Interface mutations in a nanobody modelled against a Collembola syntaxin domain

The nanobody covered a helical surface of the Syntaxin 6/10/61 N-terminal domain-containing protein from Collembola, where hydrophobic patches lay among acidic side chains, a tryptophan and an arginine. All structures and binding outcomes described here came from computation, and none from experiment.

Target sequence: MSLDDPFIVVKDEVCKALGRTRELFQHWSENCQGSNEVSEWVASQLRNGLRSLEWDLDDLEATLAIAKRQGLRDNKEISSRLNFIIKTRQEIQISIILWRNWEIKR

Starting nanobody: QVQLQESGGGLVQAGGSLRLSCAASERLSDRYTMGWFRQGPGKEREFAAAITLRYGITYYADSVKGRFTISRDNDKNTVYLQMNSLKPDDTAVYYCAADENLLIILEGRVGEVGYWGQGTQVTVSS

Predicted complex (target, then binder):
Amino acid sequence: MSLDDPFIVVKDEVCKALGRTRELFQHWSENCQGSNEVSEWVASQLRNGLRSLEWDLDDLEATLAIAKRQGLRDNKEISSRLNFIIKTRQEIQISIILWRNWEIKR
Amino acid sequence: QVQLQESGGGLVQAGGSLRLSCAASERLSDRYTMGWFRQGPGKEREFAAAITLRYGITYYADSVKGRFTISRDNDKNTVYLQMNSLKPDDTAVYYCAADENLLIILEGRVGEVGYWGQGTQVTVSS
């Protein structure tokens, strides 16, 4: 039952949010080189999306910790889920660094 | 400060049903988890059920799975606990709880929970 697996539900939402964040980041990097109303709006949306992703990843870690403690998933599944969390954090960290460098310069 | 107010407690016969409500005094950010703990006579306060506000993900203690259902109404800042097939062992004071850290709620770390309600008594007679 998919409703009995909170990790999958949150992961699906994280993947959707990653897609939106990638699009915002690409738009920001291609079209927003200075401080104007459009670039400020796009940067704000990017910041909010990145913060929300960090919160969702924290929830995934909590869900995984409970599942591991309760023996609900085998070790291969736990490792696969942990790998998703790690790779997703790495991806958004690059975006966070680039956004912070832009904010400092302006 | 957020204040949590429970309602719906009372006396019910074994096998019966009861629905608890918990209203928050203001809208909590979607980062929060809200849930229910219970404290039976002479026992420690223990986790019963929780729901995350962002995606509506529900969690249940083994002792209540299949009998209790947590749900929410975001428009009213309210969570509900539908309790079916009640047993005398379900007799307790039920407390509404809220915290931004899901793990604090799920692990029953009562001293670290950010907000508590005043509690509502549920008594299940045999």

Numbering was sequential along each chain and followed no antibody scheme. In the starting model, the binder's CDR1 met target Trp55. CDR2 covered target Pro6, Val9, Val10 and Glu13 and made polar contacts with Asp56 and Thr63, while CDR3 lay over target Asp59, Ala62, Ile66 and Arg69. Each step mutated the running best, initially this design, and was compared with it.

Step 1. The binder mutations were Leu102 to Tyr, Leu106 to Thr and Glu107 to Asp. Leu102 had touched target Asp59 and Ala62, Leu106 had covered Ile66, and Glu107 had formed a salt bridge with Arg69. Computed binding went down sharply, and no reliable pose emerged. A bulkier ring, a more polar neighbour for Ile66 and a shorter acid could each have disturbed the fit of CDR3.

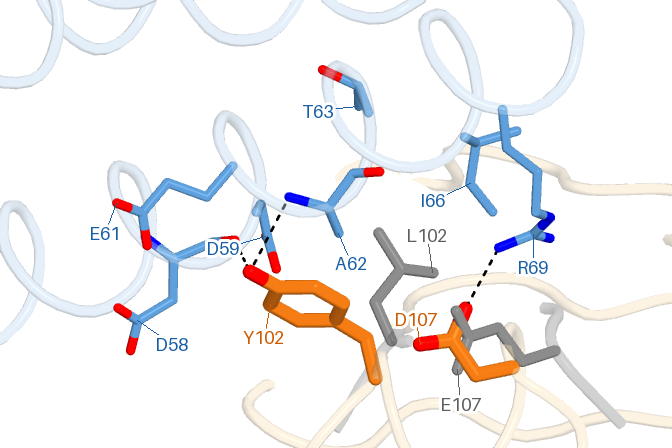
Leu102 to Tyr and Glu107 to Asp near target Asp59, Ala62 and Arg69, with old side chains gray, new ones orange and target residues blue. Throughout, dashed lines are the polar contacts of just the one model drawn; only those that persist from model to model count as bonds in the text.

Step 2. Tyr55 to Phe, Ile57 to Leu and Glu107 to Val were combined. Tyr55 had lain against target Val10, Glu13 and Asp56, hydrogen bonding to the last; Ile57 had covered Pro6, Val9 and Val10; and Glu107 had paired with Arg69. The set was predicted to be very harmful, and the binder could not be placed with confidence. Removing both a hydrogen-bonding hydroxyl and a paired charge was a plausible cause.

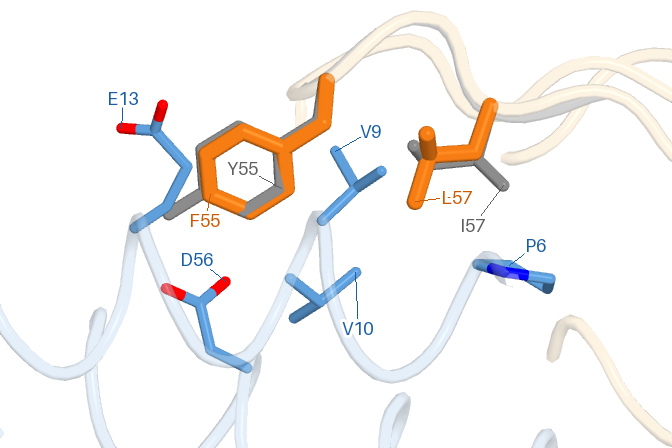
Ile57 to Leu and Tyr55 to Phe, laid onto the earlier pose beside target Pro6, Val9, Val10, Glu13 and Asp56.

Step 3. Ile57 to Trp and Leu102 to Trp replaced the residues facing the target's Pro6 patch and its Asp59 and Ala62, respectively. Computed binding fell steeply, leaving no dependable pose. The large indole rings may have crowded sites that had held compact aliphatic groups.

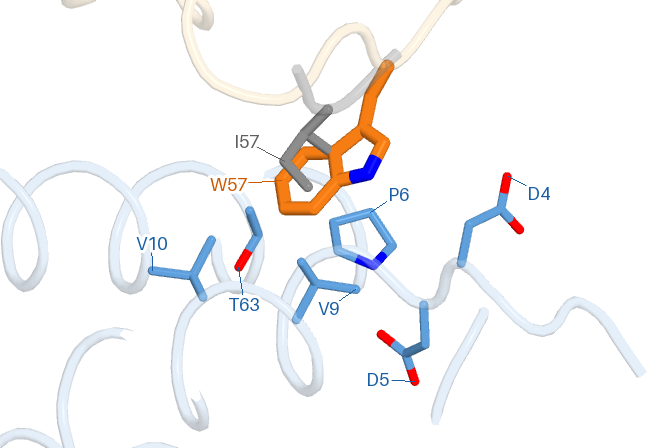
Ile57 to Trp near target Pro6, Val9 and Val10.

Step 4. Arg54 to His came with Leu102 to Gly and Leu103 to Tyr. Arg54 had formed a salt bridge with target Asp56, while the two leucines had spanned Asp59, Ala62 and Ile66. A large drop in computed binding followed, and the pose was uncertain. Histidine is mostly neutral and glycine has no side chain, so both charge pairing and packing probably suffered.

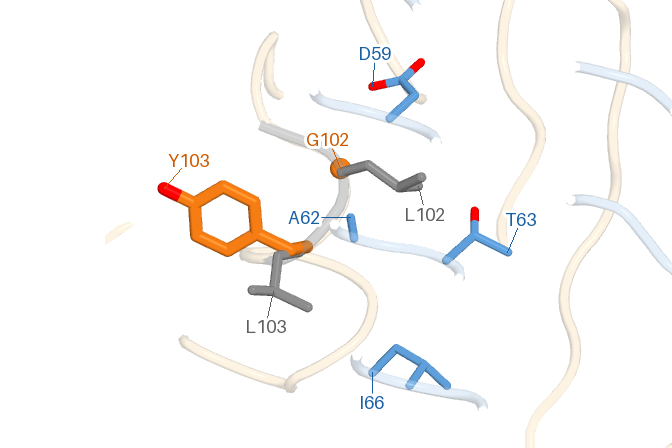
Leu103 to Tyr and Leu102 to Gly, superimposed on the earlier pose at target Asp59, Ala62 and Ile66.

Step 5. Arg31 to Phe altered the residue resting on target Trp55, and Leu102 to Ile altered the one beside Asp59 and Ala62. The pair was predicted to be strongly harmful and gave no trustworthy pose. Arginine can stack favourably on tryptophan, and isoleucine branches closer to the backbone than leucine, so either change might have mattered.

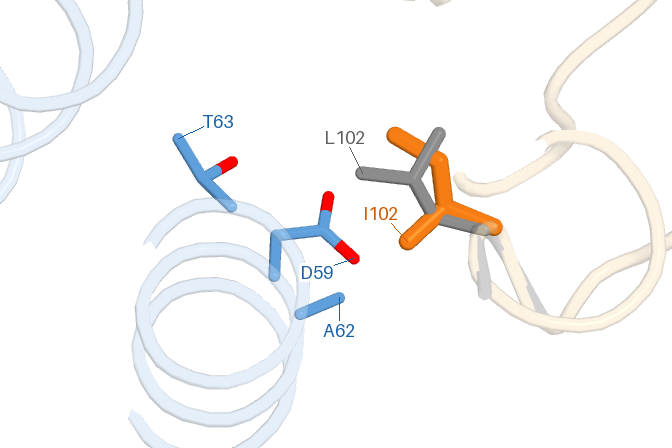
Leu102 to Ile, overlaid on the earlier pose with target Asp59, Ala62 and Thr63.

Step 6. Arg31 to Tyr and Leu106 to Met changed the binder's contacts with target Trp55 and Ile66, respectively. Computed binding went far down. With no settled pose, contacts could not explain the result, although the loss of a positive charge near an acidic surface may have contributed.

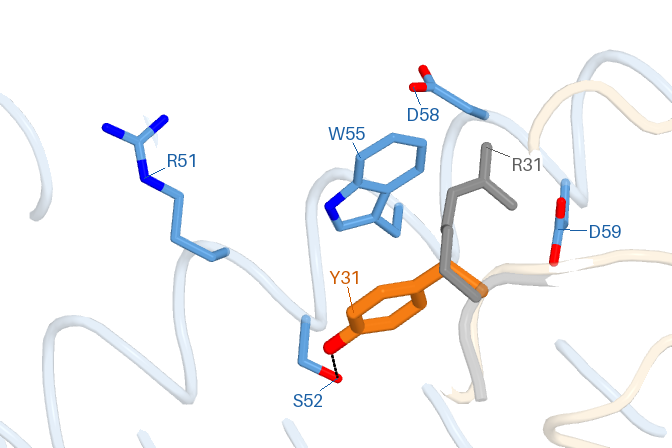
Arg31 to Tyr near target Trp55, Asp58 and Asp59.

Step 7. Arg31 to Met and Glu107 to Ser replaced the charged partners of target Trp55 and Arg69. These mutations were predicted to do substantial harm, and no clear binding mode remained. Serine could not keep the salt bridge, and methionine perhaps stood in poorly for arginine against the indole ring.

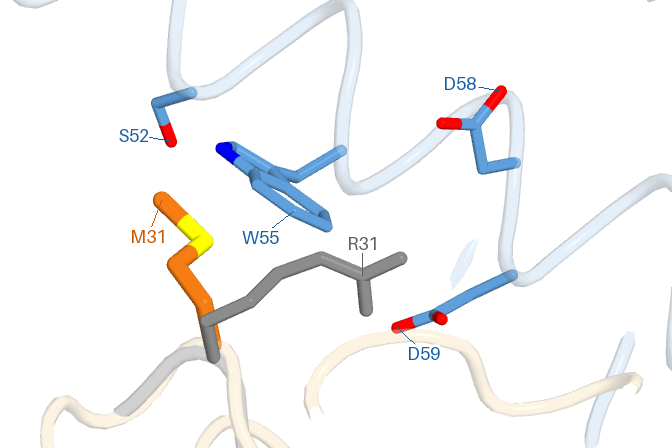
Arg31 to Met beside target Ser52, Trp55 and Asp59.

Step 8. The mutations were Asp30 to Ser, Tyr55 to Lys and Leu102 to Pro. Asp30 had made no consistent contact, whereas Tyr55 had touched target Val10, Glu13 and Asp56, and Leu102 had touched Asp59 and Ala62. Computed binding dropped heavily, without a credible pose. Although its charge suited the nearby acids, lysine probably could not pack like the ring, and proline may have distorted CDR3.

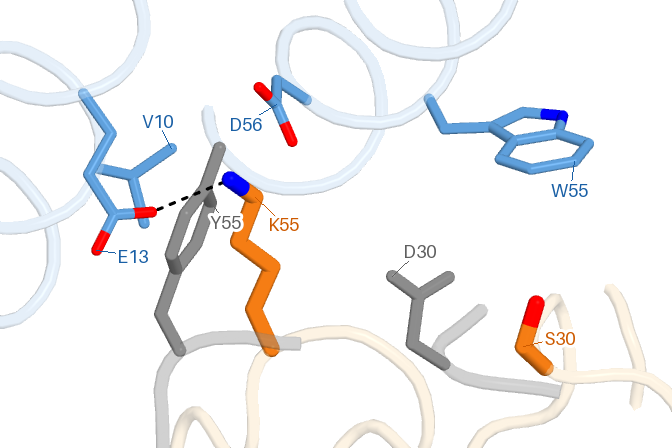
Tyr55 to Lys and Asp30 to Ser with target Val10, Glu13, Trp55 and Asp56.

Step 9. Asn101 to Asp, Leu106 to Val and Glu107 to Phe were made together. Asn101 had lacked a steady partner, Leu106 had touched target Ile66, and Glu107 had paired with Arg69. Computed binding went up, and this variant became the running best. Phe107 lay across target Ala65, Ile66 and Arg69, Val106 kept Ile66, and Asp101 made no steady contact. Binder Tyr59 and Leu102 also reached Ile66 and Leu103 reached Ala65, although Leu102 left Asp59. Broader hydrophobic cover around Ile66 apparently outweighed the lost salt bridge, but no single mutation could be credited.

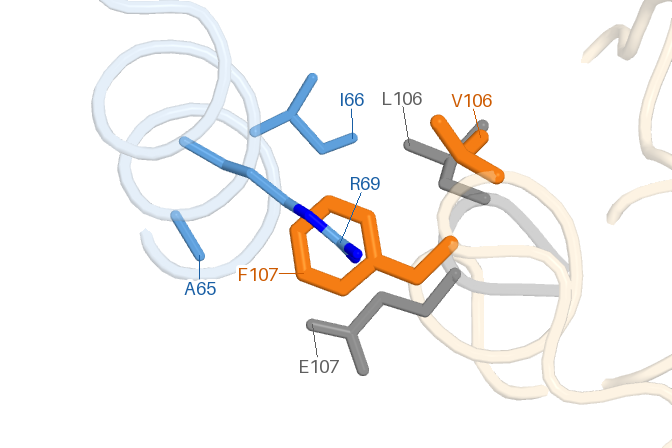
Glu107 to Phe and Leu106 to Val at target Ala65, Ile66 and Arg69.

Step 10. Val106 to Leu and Phe107 to Leu changed two residues on target Ile66, the second of which had also touched Ala65 and Arg69. The combination was predicted to be very harmful, and its pose was unresolved. Because the starting design had accommodated Leu106, loss of the broad aromatic ring seemed the likelier cause, though it was not tested alone.

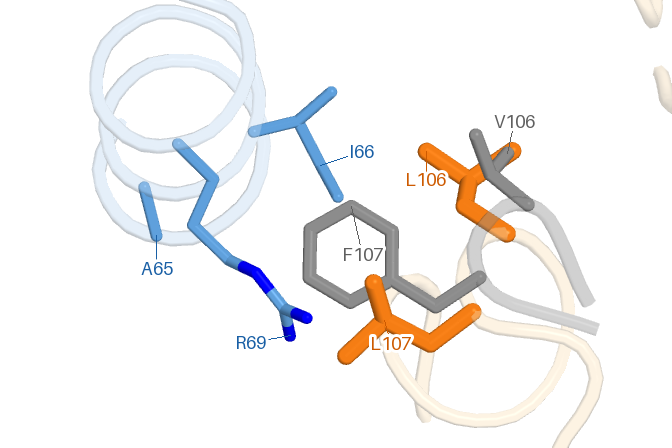
Phe107 to Leu and Val106 to Leu at target Ala65, Ile66 and Arg69.

Step 11. Asp30 to Val affected a residue without a regular target contact, and Arg54 to Gln affected the salt bridge to target Asp56. Computed binding went down. Val30 found no steady partner, and Gln54 only grazed Asp56, which suggested that a neutral amide was a poor substitute for the positive charge.

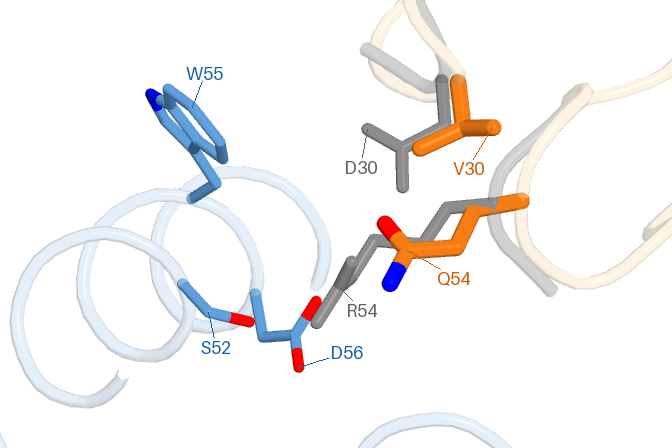
Arg54 to Gln and Asp30 to Val near target Ser52, Trp55 and Asp56.

Step 12. Tyr55 to Ser accompanied two reversions, Val106 to Leu and Phe107 to Glu. The tyrosine had contacted target Val10, Glu13 and Asp56, and the other two had covered the Ile66 patch. Computed binding fell a long way, with no reliable placement. Serine was probably too short to span the tyrosine's site, while the reversions likely gave up the packing gained in step 9.

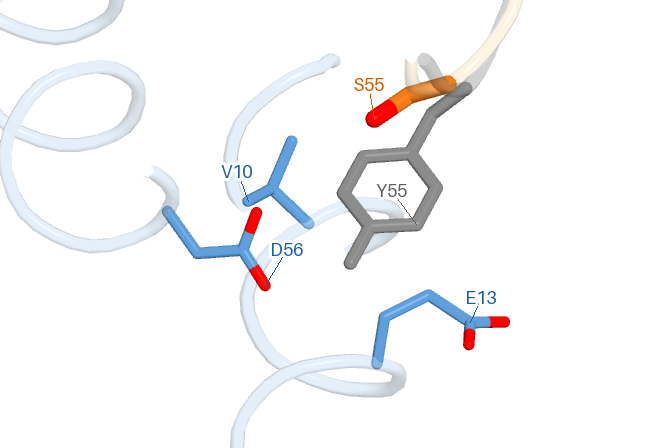
Tyr55 to Ser, laid onto the earlier pose next to target Val10, Glu13 and Asp56.

Step 13. Thr52 to Ile was paired with Leu102 to Met. Binder Thr52 had made no persistent contact, and Leu102 had touched target Ala62 and Ile66. The pair was predicted to be helpful and was carried forward in the running best. Met102 kept both contacts and added Asp59. Binder Tyr55 shifted its packing from Asp56 to Asp59 and now hydrogen bonded to both. Flexible, unbranched methionine may have followed the helix more closely, although Ile52, still without a steady contact, could have helped indirectly.

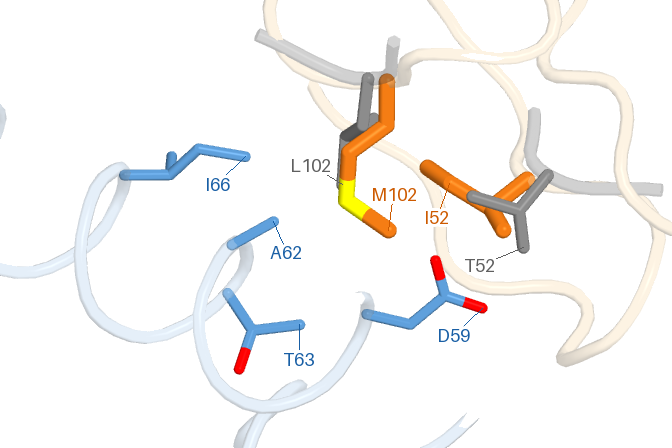
Leu102 to Met and Thr52 to Ile with target Asp59, Ala62, Thr63 and Ile66.

Step 14. Leu28 to Ile and Glu100 to Arg changed two binder residues that had not consistently touched the target. Computed binding declined. Arg100 brushed target Trp55, and binder Arg31 gained hydrogen bonds to target Ser52, including its backbone. These added contacts did not explain the loss.

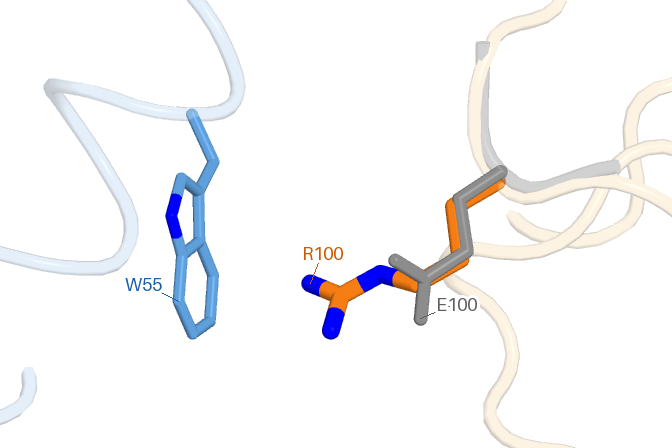
Glu100 to Arg beside target Trp55.

Step 15. The mutations were Arg31 to Gln, Leu103 to Trp and Phe107 to Leu. Arg31 had rested on target Trp55, Leu103 on Ala62, Ala65 and Ile66, and Phe107 on Ile66 and Arg69. They were predicted to be highly harmful. The binder adopted a different pose, with Gln31 on target Trp41, Leu107 on Ala17 and Arg20, and Trp103 among Arg20, Thr21, Leu24, Gln45 and Gly49. The move suggested that the altered loops no longer matched the original site, perhaps partly because of the tryptophan's bulk.

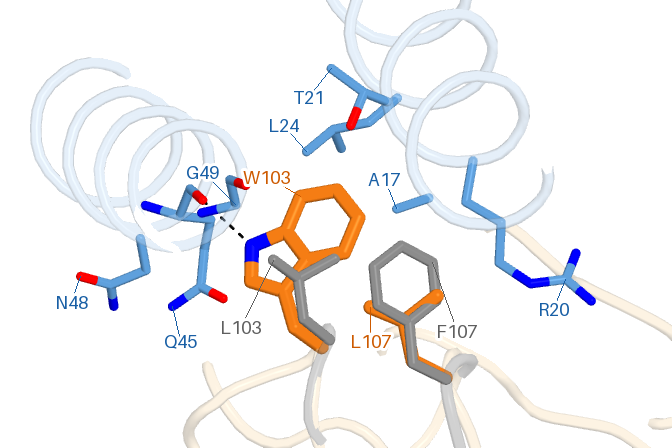
Leu103 to Trp and Phe107 to Leu near target Ala17, Arg20, Leu24 and Gln45, with the old binder laid onto the new pose.

Step 16. Arg31 to Lys, Tyr55 to Lys and Phe107 to Ile were combined. Arg31 had met target Trp55; Tyr55 had engaged Val10, Glu13, Asp56 and Asp59; and Phe107 had covered Ile66 and Arg69. Computed binding went down greatly, and no convincing pose was found. Removing aromatic rings from both CDR2 and CDR3 probably cost packing that the replacements could not supply.

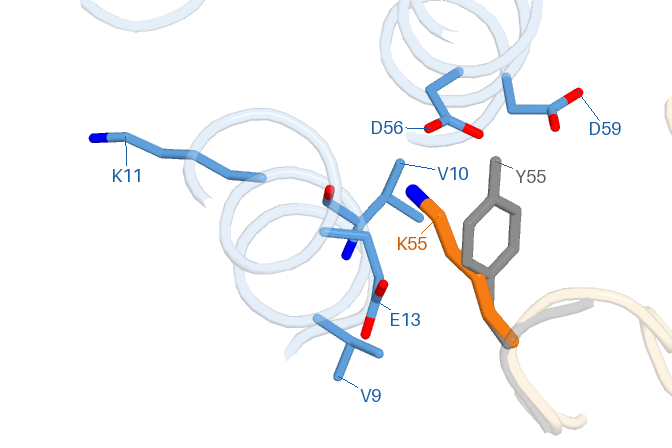
Tyr55 to Lys, superimposed on the earlier pose among target Val10, Glu13, Asp56 and Asp59.

The best design overall came from step 13 and carried Thr52 to Ile, Asn101 to Asp, Leu102 to Met, Leu106 to Val and Glu107 to Phe. Its computed binding was far above that of the start, and its interface was predicted with moderate confidence.

Final nanobody: QVQLQESGGGLVQAGGSLRLSCAASERLSDRYTMGWFRQGPGKEREFAAAIILRYGITYYADSVKGRFTISRDNDKNTVYLQMNSLKPDDTAVYYCAADEDMLIIVFGRVGEVGYWGQGTQVTVSS

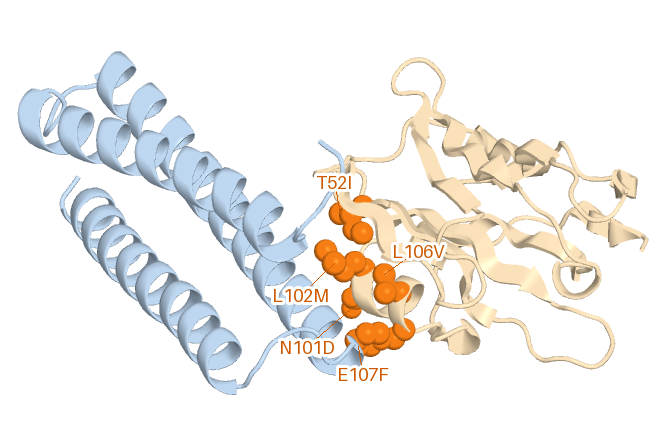
The final complex, with the target pale blue, the binder pale orange and side chains that differ from the start as orange spheres.

Taken together, the predictions favored a hydrophobic cluster around target Ile66, formed by binder Tyr59, flexible Met102, aliphatic Leu103 and Val106, and aromatic Phe107. Toward the acidic patch, they favored a positive Arg54 paired with target Asp56, and a Tyr55 whose ring covered Val10 and Glu13 while its hydroxyl could reach Asp56 and Asp59. Binder Arg31 on target Trp55 and compact Ile57 on Pro6 and Val9 completed the interface.

The predictions disfavored every variant that replaced Arg31, Arg54 or Tyr55, put large rings at binder positions 57, 102 or 103, put glycine, proline or isoleucine at 102, or exchanged Phe107 for an aliphatic or acidic residue. Because every step combined mutations, these preferences for individual positions remained inferences.